# Minibinder recognition of a DUF1772 domain-containing protein

The target is a DUF1772 domain-containing protein from Dothideomycetidae.

Target sequence: MDNSTSVATARFVGIVFPTLYAGFTASDSLTFVEPIVNHASSQKVMAKQWLNGYQYGPLWVPPLVAPGTLANVYLALSAPEPFQRSLYITAAMGIFSILPITFFYMEPGINGATKWKVQTLLKDEGFNMEDTSIWYPSAHRHGSTQASRQWAEETDMKDLILFWRRVNNFRWVLALSAVALSGYATFAHLR

Starting binder sequence: KKRKLTESEKFAILFLAYFEVMMSDDILEGFRDLGTIIQELDNFDDDEDAEDLFRRVRRVLRRR

Co-folded model of the target and the binder:
Amino acid sequence: MDNSTSVATARFVGIVFPTLYAGFTASDSLTFVEPIVNHASSQKVMAKQWLNGYQYGPLWVPPLVAPGTLANVYLALSAPEPFQRSLYITAAMGIFSILPITFFYMEPGINGATKWKVQTLLKDEGFNMEDTSIWYPSAHRHGSTQASRQWAEETDMKDLILFWRRVNNFRWVLALSAVALSGYATFAHLR
Amino acid sequence: KKRKLTESEKFAILFLAYFEVMMSDDILEGFRDLGTIIQELDNFDDDEDAEDLFRRVRRVLRRR
């Protein structure tokens, strides 16, 4: 694969993969949450619906964020102009930062609290999540801390989901803003 | 004499603008302001004083 093909591929991946991530993530905030918090017949139903929708996030995040980050790093290393390089670097940093936000902020915090609440509400149905892990987020594990468990005990399921949406909004805006930088670096001088 | 805009300053302004979009209450206005600042940095004329650019960028960011 020659340099022009490698650059074209990286341009495609560096825009499209973070855009797909942003679209899936934004859909969670804009369309997934509303019917759950407004129309679920009980907190138990709300908990089941949220967890069912949540389970797909771990499938999407690494396969879109990692290639998107690497593509923008490659474009930065290949960019001939210093400002173009700065755009790609900033985009790569923005896209990459989604991973530490997810693993070190969300999993012990709001994700931990919300999953703990799901387990609490569904305990009488035999539901139990496995041991703590922030490194492999799933619908079957929680990364909750003592603080996030206390938060869950003091807070209704609806309010936890609404806070989750606010944090989730931060992630997709971060990704889409990075796409804007990468897109400008790639296309600004075409017209 | 006109003050030139260094590449480090361009990077710092870009990072600041990116951060401000993240803190925006109005997402669409945030993206518009980011686009404005990116164009200002990319189109900066060597004949222009960097201090004029700094004032324009500060004005965009403070409106938020």

All structures and binding outcomes here are computed predictions, and experiments might show otherwise.

## Trial 1: K10R/M22A/D42P

Should K10R/M22A/D42P be adopted, the target is predicted to be held more weakly. In the starting binder, Lys10 rests against target Phe83, Met22 covers target Phe170, Val173 and Leu174, and Asp42 contacts target Phe83 and hydrogen-bonds to Tyr184.

The variant cannot be placed reliably. Proline cannot make that side-chain bond and may distort the binder's second helix, but no mutation is isolated here. The starting design remains the current lead.

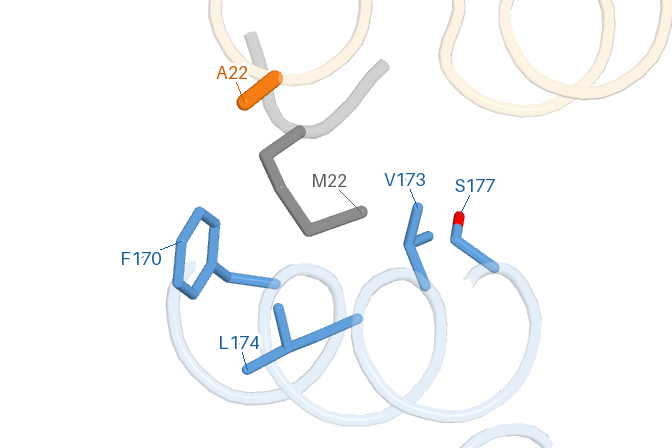
M22A overlaid on the earlier pose, with the old side chain gray, the new one orange, and target Phe170, Val173, Leu174 and Ser177 blue. Dashes in these pictures mark polar contacts in a single prediction; the description keeps to bonds found in a majority of the models.

## Trial 2: E7D/M22Q/L41Y

With E7D/M22Q/L41Y, interaction with the target is expected to be disfavoured. Binder Glu7 originally touches target Pro82, and binder Leu41 meets target Phe83. The mutations shorten the former, enlarge the latter and put a polar amide where binder Met22 meets a hydrophobic patch. Any of these could matter, and no dependable pose emerges to distinguish them.

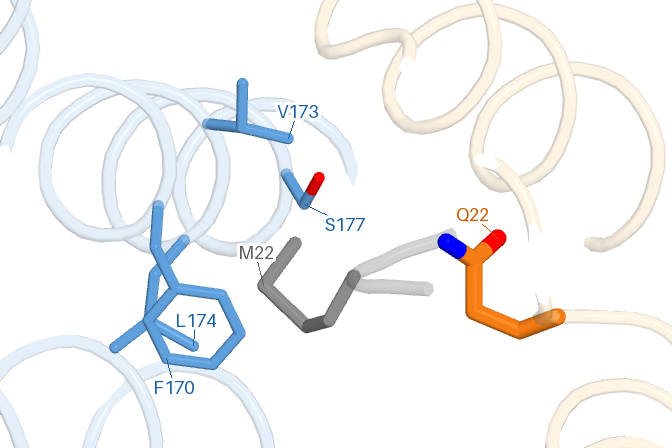
M22Q overlaid on the earlier pose, beside target Phe170, Val173, Leu174 and Ser177.

## Trial 3: K10R

The K10R variant is modelled to engage the target less strongly than the current lead, and its position is uncertain. Arginine keeps the positive charge, so the cost may lie in shape: a broad guanidinium group may fit beside target Phe83 less well than slender lysine. This mutation could account for some of the loss in trial 1.

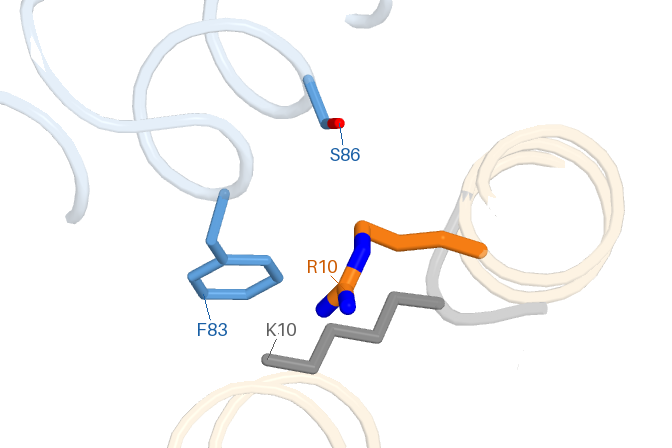
K10R beside target Phe83 and Ser86.

## Trial 4: F15Y

F15Y can be called neutral for predicted binding. Binder Phe15 only grazes target Met93, and tyrosine does the same. The added hydroxyl apparently finds no useful partner, and the mutation is not kept.

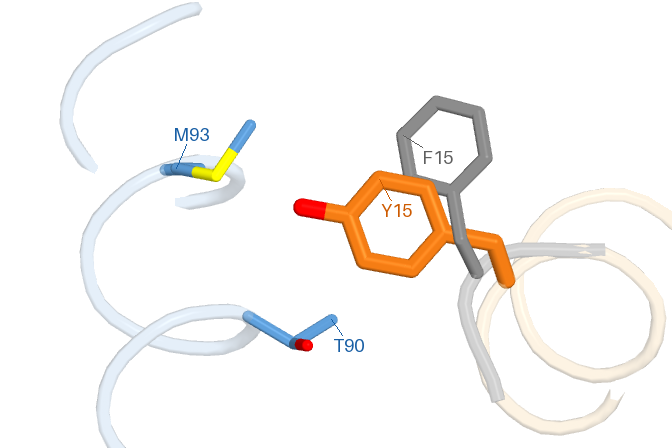
F15Y near target Thr90 and Met93.

## Trial 5: F11M/Y18F/F31S

Once F11M/Y18F/F31S is made, the binder is predicted to grip more loosely than the current lead. Beforehand, binder Phe11 lies against target Ser86 and Ile89, and binder Phe31 against target Leu176 and Ser177. Binder Tyr18 sits between two target helices, touching Thr90, Gly94, Leu174, Ser177, Ala178 and Leu181 and hydrogen-bonding to the Leu174 backbone.

The variant has no trustworthy pose. Losing the hydroxyl at 18 or the ring at 31 is a plausible cause, although neither is tested alone.

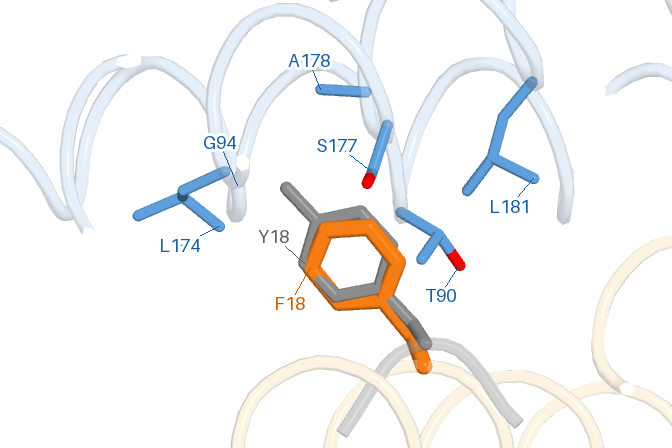
Y18F among target Thr90, Gly94, Leu174, Ser177, Ala178 and Leu181.

## Trial 6: E7D/F11L/D42Y

Checked computationally, E7D/F11L/D42Y looks like a downgrade. It trims the side chains facing target Pro82, Ser86 and Ile89, and replaces the small carboxylate bonded to target Tyr184 with a bulky ring. Lost packing or crowding could be responsible, but the bound arrangement is too uncertain to tell.

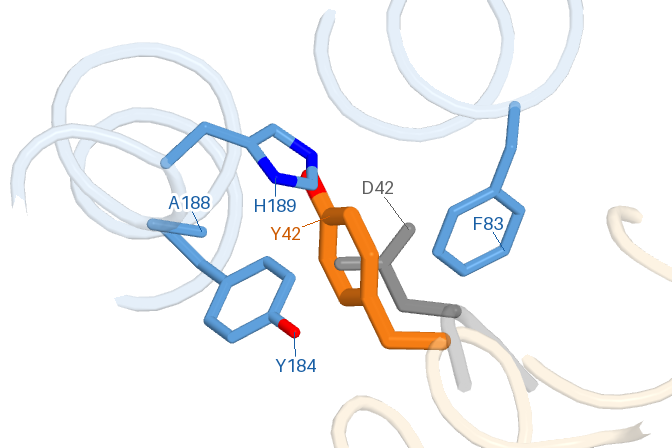
D42Y overlaid on the earlier pose, near target Phe83, Tyr184, Ala188 and His189.

## Trial 7: E7V/V21Q/I27V

Should E7V/V21Q/I27V be adopted, a weaker hold on the target is expected. Binder Ile27 leans on target Trp172 and Val173, while binder Val21 just brushes target Val173 and Ser177. The mutations make this region less hydrophobic and also remove a charge near target Pro82. Without a reliable pose, the cause stays open. The starting design is still the current lead.

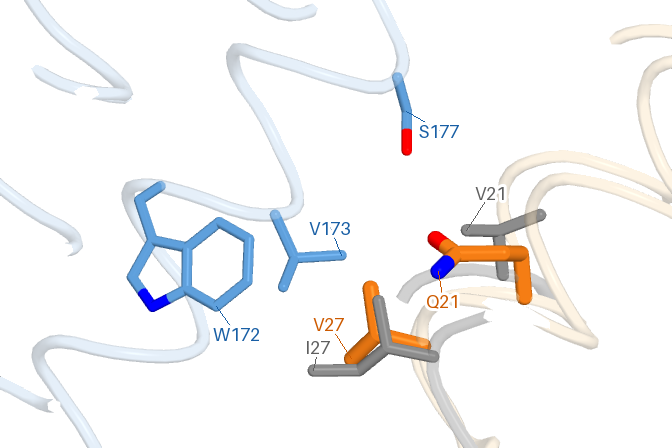
I27V/V21Q overlaid on the earlier pose, beside target Trp172, Val173 and Ser177.

## Trial 8: M22A

With M22A, interaction with the target is predicted to be strongly favoured, and the variant becomes the current lead. Binder Ala22 still meets target Phe170 and Leu174, although it gives up Val173. Elsewhere, binder Phe19 gains contact with target Leu174, and binder Asp42 forms a hydrogen bond to target His189.

A small, helix-favouring side chain probably lets the binder's first helix settle where methionine holds it off. The same mutation appears in trial 1, where its companions evidently mask the benefit.

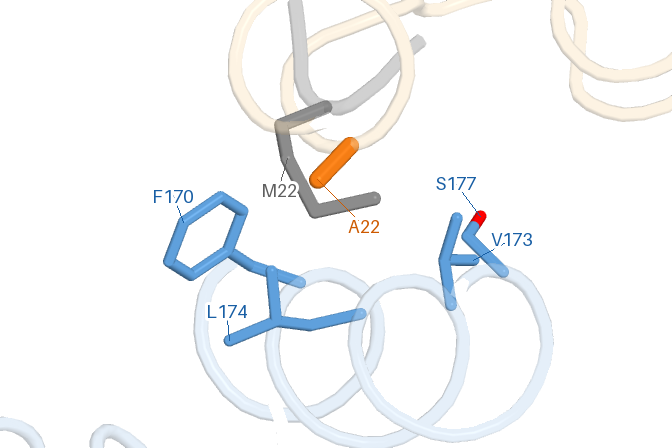
M22A facing target Phe170, Val173, Leu174 and Ser177.

## Trial 9: F11V/Y18E/F19V

The F11V/Y18E/F19V variant is computed to engage the target more strongly than the current lead, and all three mutations are carried forward with M22A. Binder Val11 keeps target Ser86 and Ile89 and adds Met93. Binder Glu18 retains target Thr90, Ser177, Ala178 and Leu181 but leaves Gly94 and Leu174, hydrogen-bonding instead to the Ala178 backbone. Binder Val19 trades target Leu174 for Phe170.

Unchanged residues respond too. Binder Glu7 gains a salt bridge to target Arg85, and binder Phe15 and Ala22 reach target Thr90 and Val173, respectively. Binder Leu34 loses target Leu181, and the bond to target His189 disappears. Removing three aromatic rings may let the first helix seat better, but the credit belongs to the set.

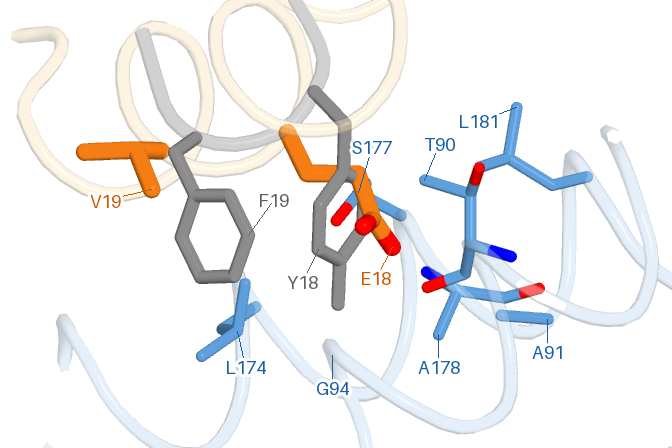
Y18E/F19V with target Thr90, Gly94, Leu174, Ser177, Ala178 and Leu181.

## Trial 10: I38F

I38F counts as a loss for predicted binding. Binder Ile38, on the second helix, touches target Phe83, Leu181 and Tyr184. Phenylalanine keeps the last two but exchanges Phe83 for target Ala180, which binder Phe31 now also reaches. The rigid ring may fit this site less comfortably than an aliphatic chain, despite the new contacts.

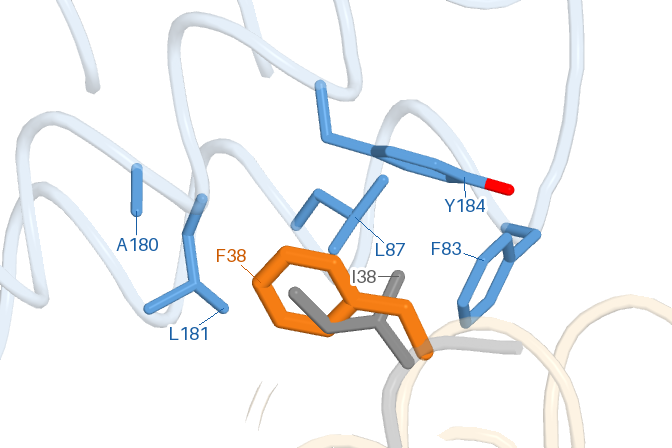
I38F among target Phe83, Leu87, Ala180, Leu181 and Tyr184.

## Trial 11: Q39R

Once Q39R is made, the binder is expected to grip about as tightly as the current lead, which stays in place. Binder Gln39 hydrogen-bonds to target Tyr184, whereas arginine only skims it. Binder Glu18 also loses its packing against target Ala178. The bond from position 39 therefore seems dispensable.

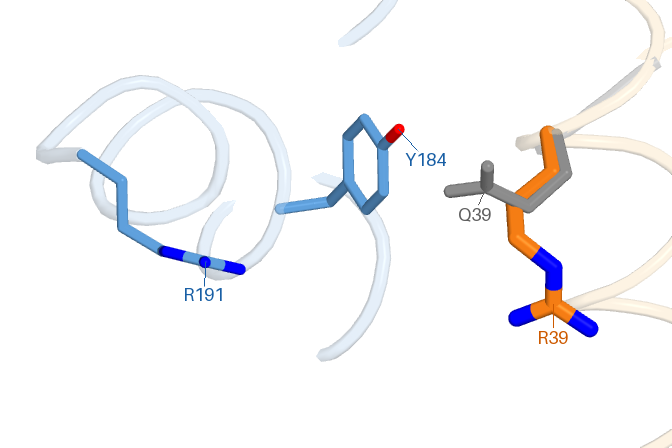
Q39R near target Tyr184 and Arg191.

## Trial 12: I38M

Checked computationally, I38M looks like an even trade and is not kept. Binder Met38 retains target Leu181 and Tyr184, leaves Phe83, and reaches Leu87 and Ala180. Binder Gln39 loses its bond to target Tyr184. Since methionine also gives up Phe83, the penalty for phenylalanine more likely reflects bulk or rigidity than that lost contact alone.

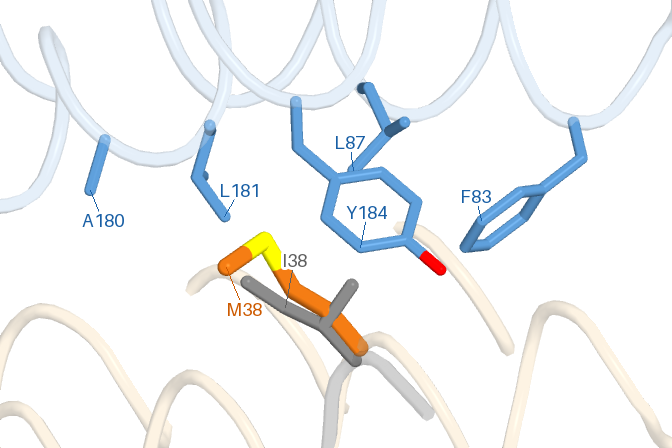
I38M among target Phe83, Leu87, Ala180, Leu181 and Tyr184.

## Trial 13: E7H/F15M/A22I

Should E7H/F15M/A22I be adopted, the target is predicted to be held more weakly. Binder His7 touches target Arg85 and hydrogen-bonds to Ser86, but forfeits glutamate's salt bridge and Pro82 contact. Binder Met15 loses target Thr90, and binder Ile22 loses target Val173.

Although binder Glu18 gains a bond to target Ser177, binder Val11 leaves target Ile89 and Met93, and binder Leu14 leaves target Leu181. The pattern suggests a less snug first helix, possibly owing to renewed bulk at 22.

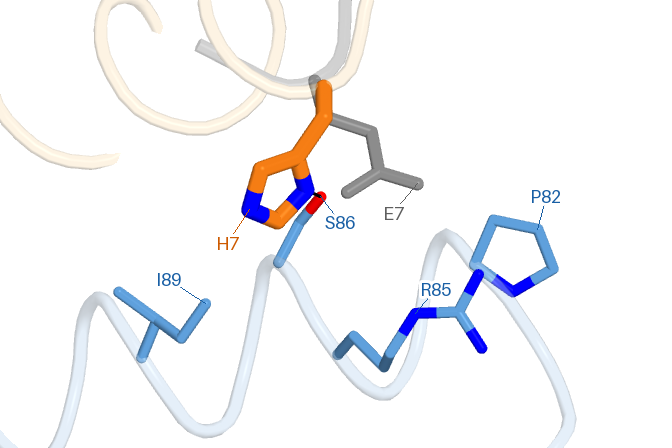
E7H beside target Pro82, Arg85, Ser86 and Ile89.

## Trial 14: F15Y/E18Y/D42Q

With F15Y/E18Y/D42Q, the modelled interaction is heavily disfavoured. Binder Tyr15 adds a hydrogen bond to target Ser97. Binder Tyr18 bonds to the backbones of target Gly94 and Leu174 in place of Ala178, and loses Thr90. Binder Gln42 preserves aspartate's contacts.

Packing shifts elsewhere: binder Leu14 loses target Leu181, while binder Phe31 and Leu34 trade target Val173 and Ser177 for Ala180 and Leu181. The restored ring at 18 may displace the helices, but these contacts do not clearly explain so large a loss. Extra hydrogen bonds are no assurance of improvement.

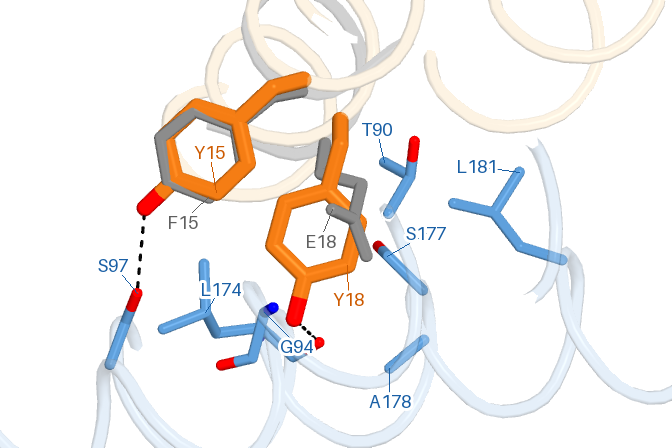
E18Y/F15Y with target Thr90, Gly94, Ser97, Leu174, Ala178 and Leu181.

## Trial 15: F15S/A22V/Q39V

The F15S/A22V/Q39V variant is predicted to engage the target less strongly than the current lead. Binder Ser15 scarcely reaches target Thr90 and Met93, and binder Val39 cannot hydrogen-bond to target Tyr184. Binder Val22 keeps alanine's partners, yet binder Glu18 and Val19 lose target Thr90 and Phe170, respectively. Since trial 11 loses the bond at 39 without evident cost, the missing ring at 15 or added bulk at 22 seems the likelier cause.

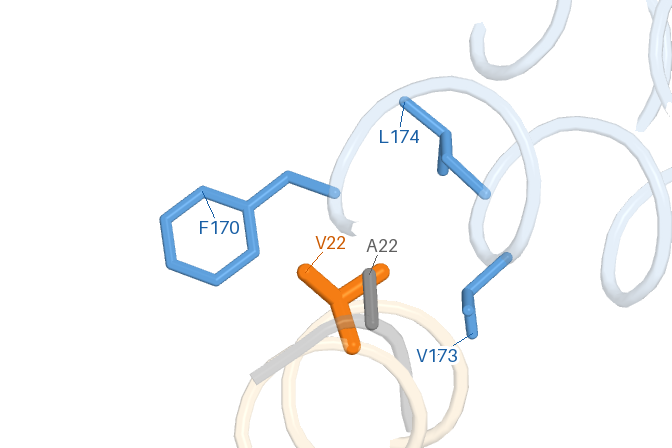
A22V facing target Phe170, Val173 and Leu174.

## Trial 16: E18A/F31Y/Q39R

E18A/F31Y/Q39R counts as a large loss for predicted binding. None of the new side chains keeps a stable contact with the target. Gone are binder Glu18's packing and backbone bond, binder Phe31's contacts with target Val173, Leu176 and Ser177, and binder Gln39's bond to target Tyr184. Binder Val11, Ile27 and Leu34 also lose contacts. Q39R alone is neutral, which points toward position 18, position 31 or the combination.

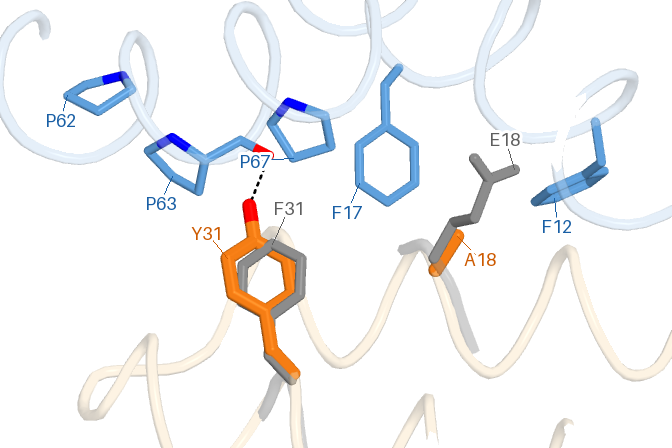
E18A/F31Y with the old binder overlaid on the new pose, near target Phe12, Phe17, Pro62, Pro63 and Pro67.

## The final design: F11V/Y18E/F19V/M22A

The best design is the one from trial 9. It is predicted to bind far better than the start, with a confidently modelled interface.

Final binder sequence: KKRKLTESEKVAILFLAEVEVAMSDDILEGFRDLGTIIQELDNFDDDEDAEDLFRRVRRVLRRR

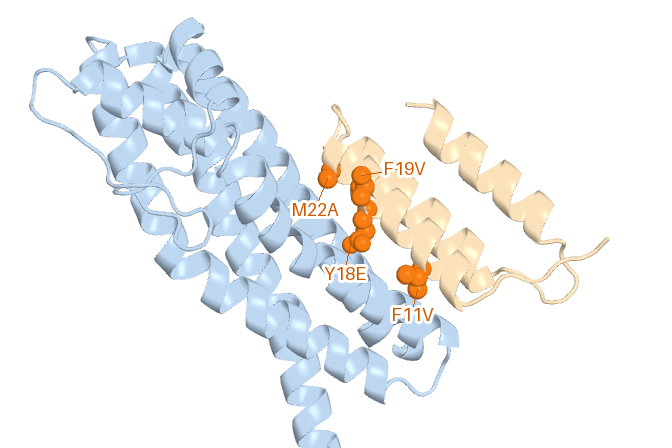
The whole final complex, with the target pale blue, the binder pale orange and the F11V/Y18E/F19V/M22A side chains as orange spheres.

## What this target wants from a binder

The predictions favour two helices lying against a largely hydrophobic, helical surface. The clearest preference is for alanine at binder position 22, opposite target Phe170, Val173 and Leu174. Binder Val11, Glu18 and Val19 are favoured as a group over aromatic residues, with Glu18 bonding to the backbone of target Ala178. Binder Leu14 and Phe15 supply nonpolar packing around target Thr90, acidic Glu7 pairs with target Arg85, and Lys10 lies against target Phe83.

On the binder's second helix, hydrophobic Ile27, Phe31, Leu34 and Ile38 follow the target from Trp172 to Tyr184, with methionine also tolerated at 38. Binder Leu41 and Asp42 meet target Phe83, and Asp42 bonds to target Tyr184. The bond from binder Gln39 appears optional.

Single mutations argue against arginine at binder position 10, methionine at 22 and phenylalanine at 38. Less certainly, combined mutations argue against branched residues at 22, serine at 15, alanine or a restored tyrosine at 18, and replacing binder Glu7, Phe31 or Asp42. Overall, the predictions favour side chains sized to let both helices settle over those that simply add bulk or hydrogen bonds.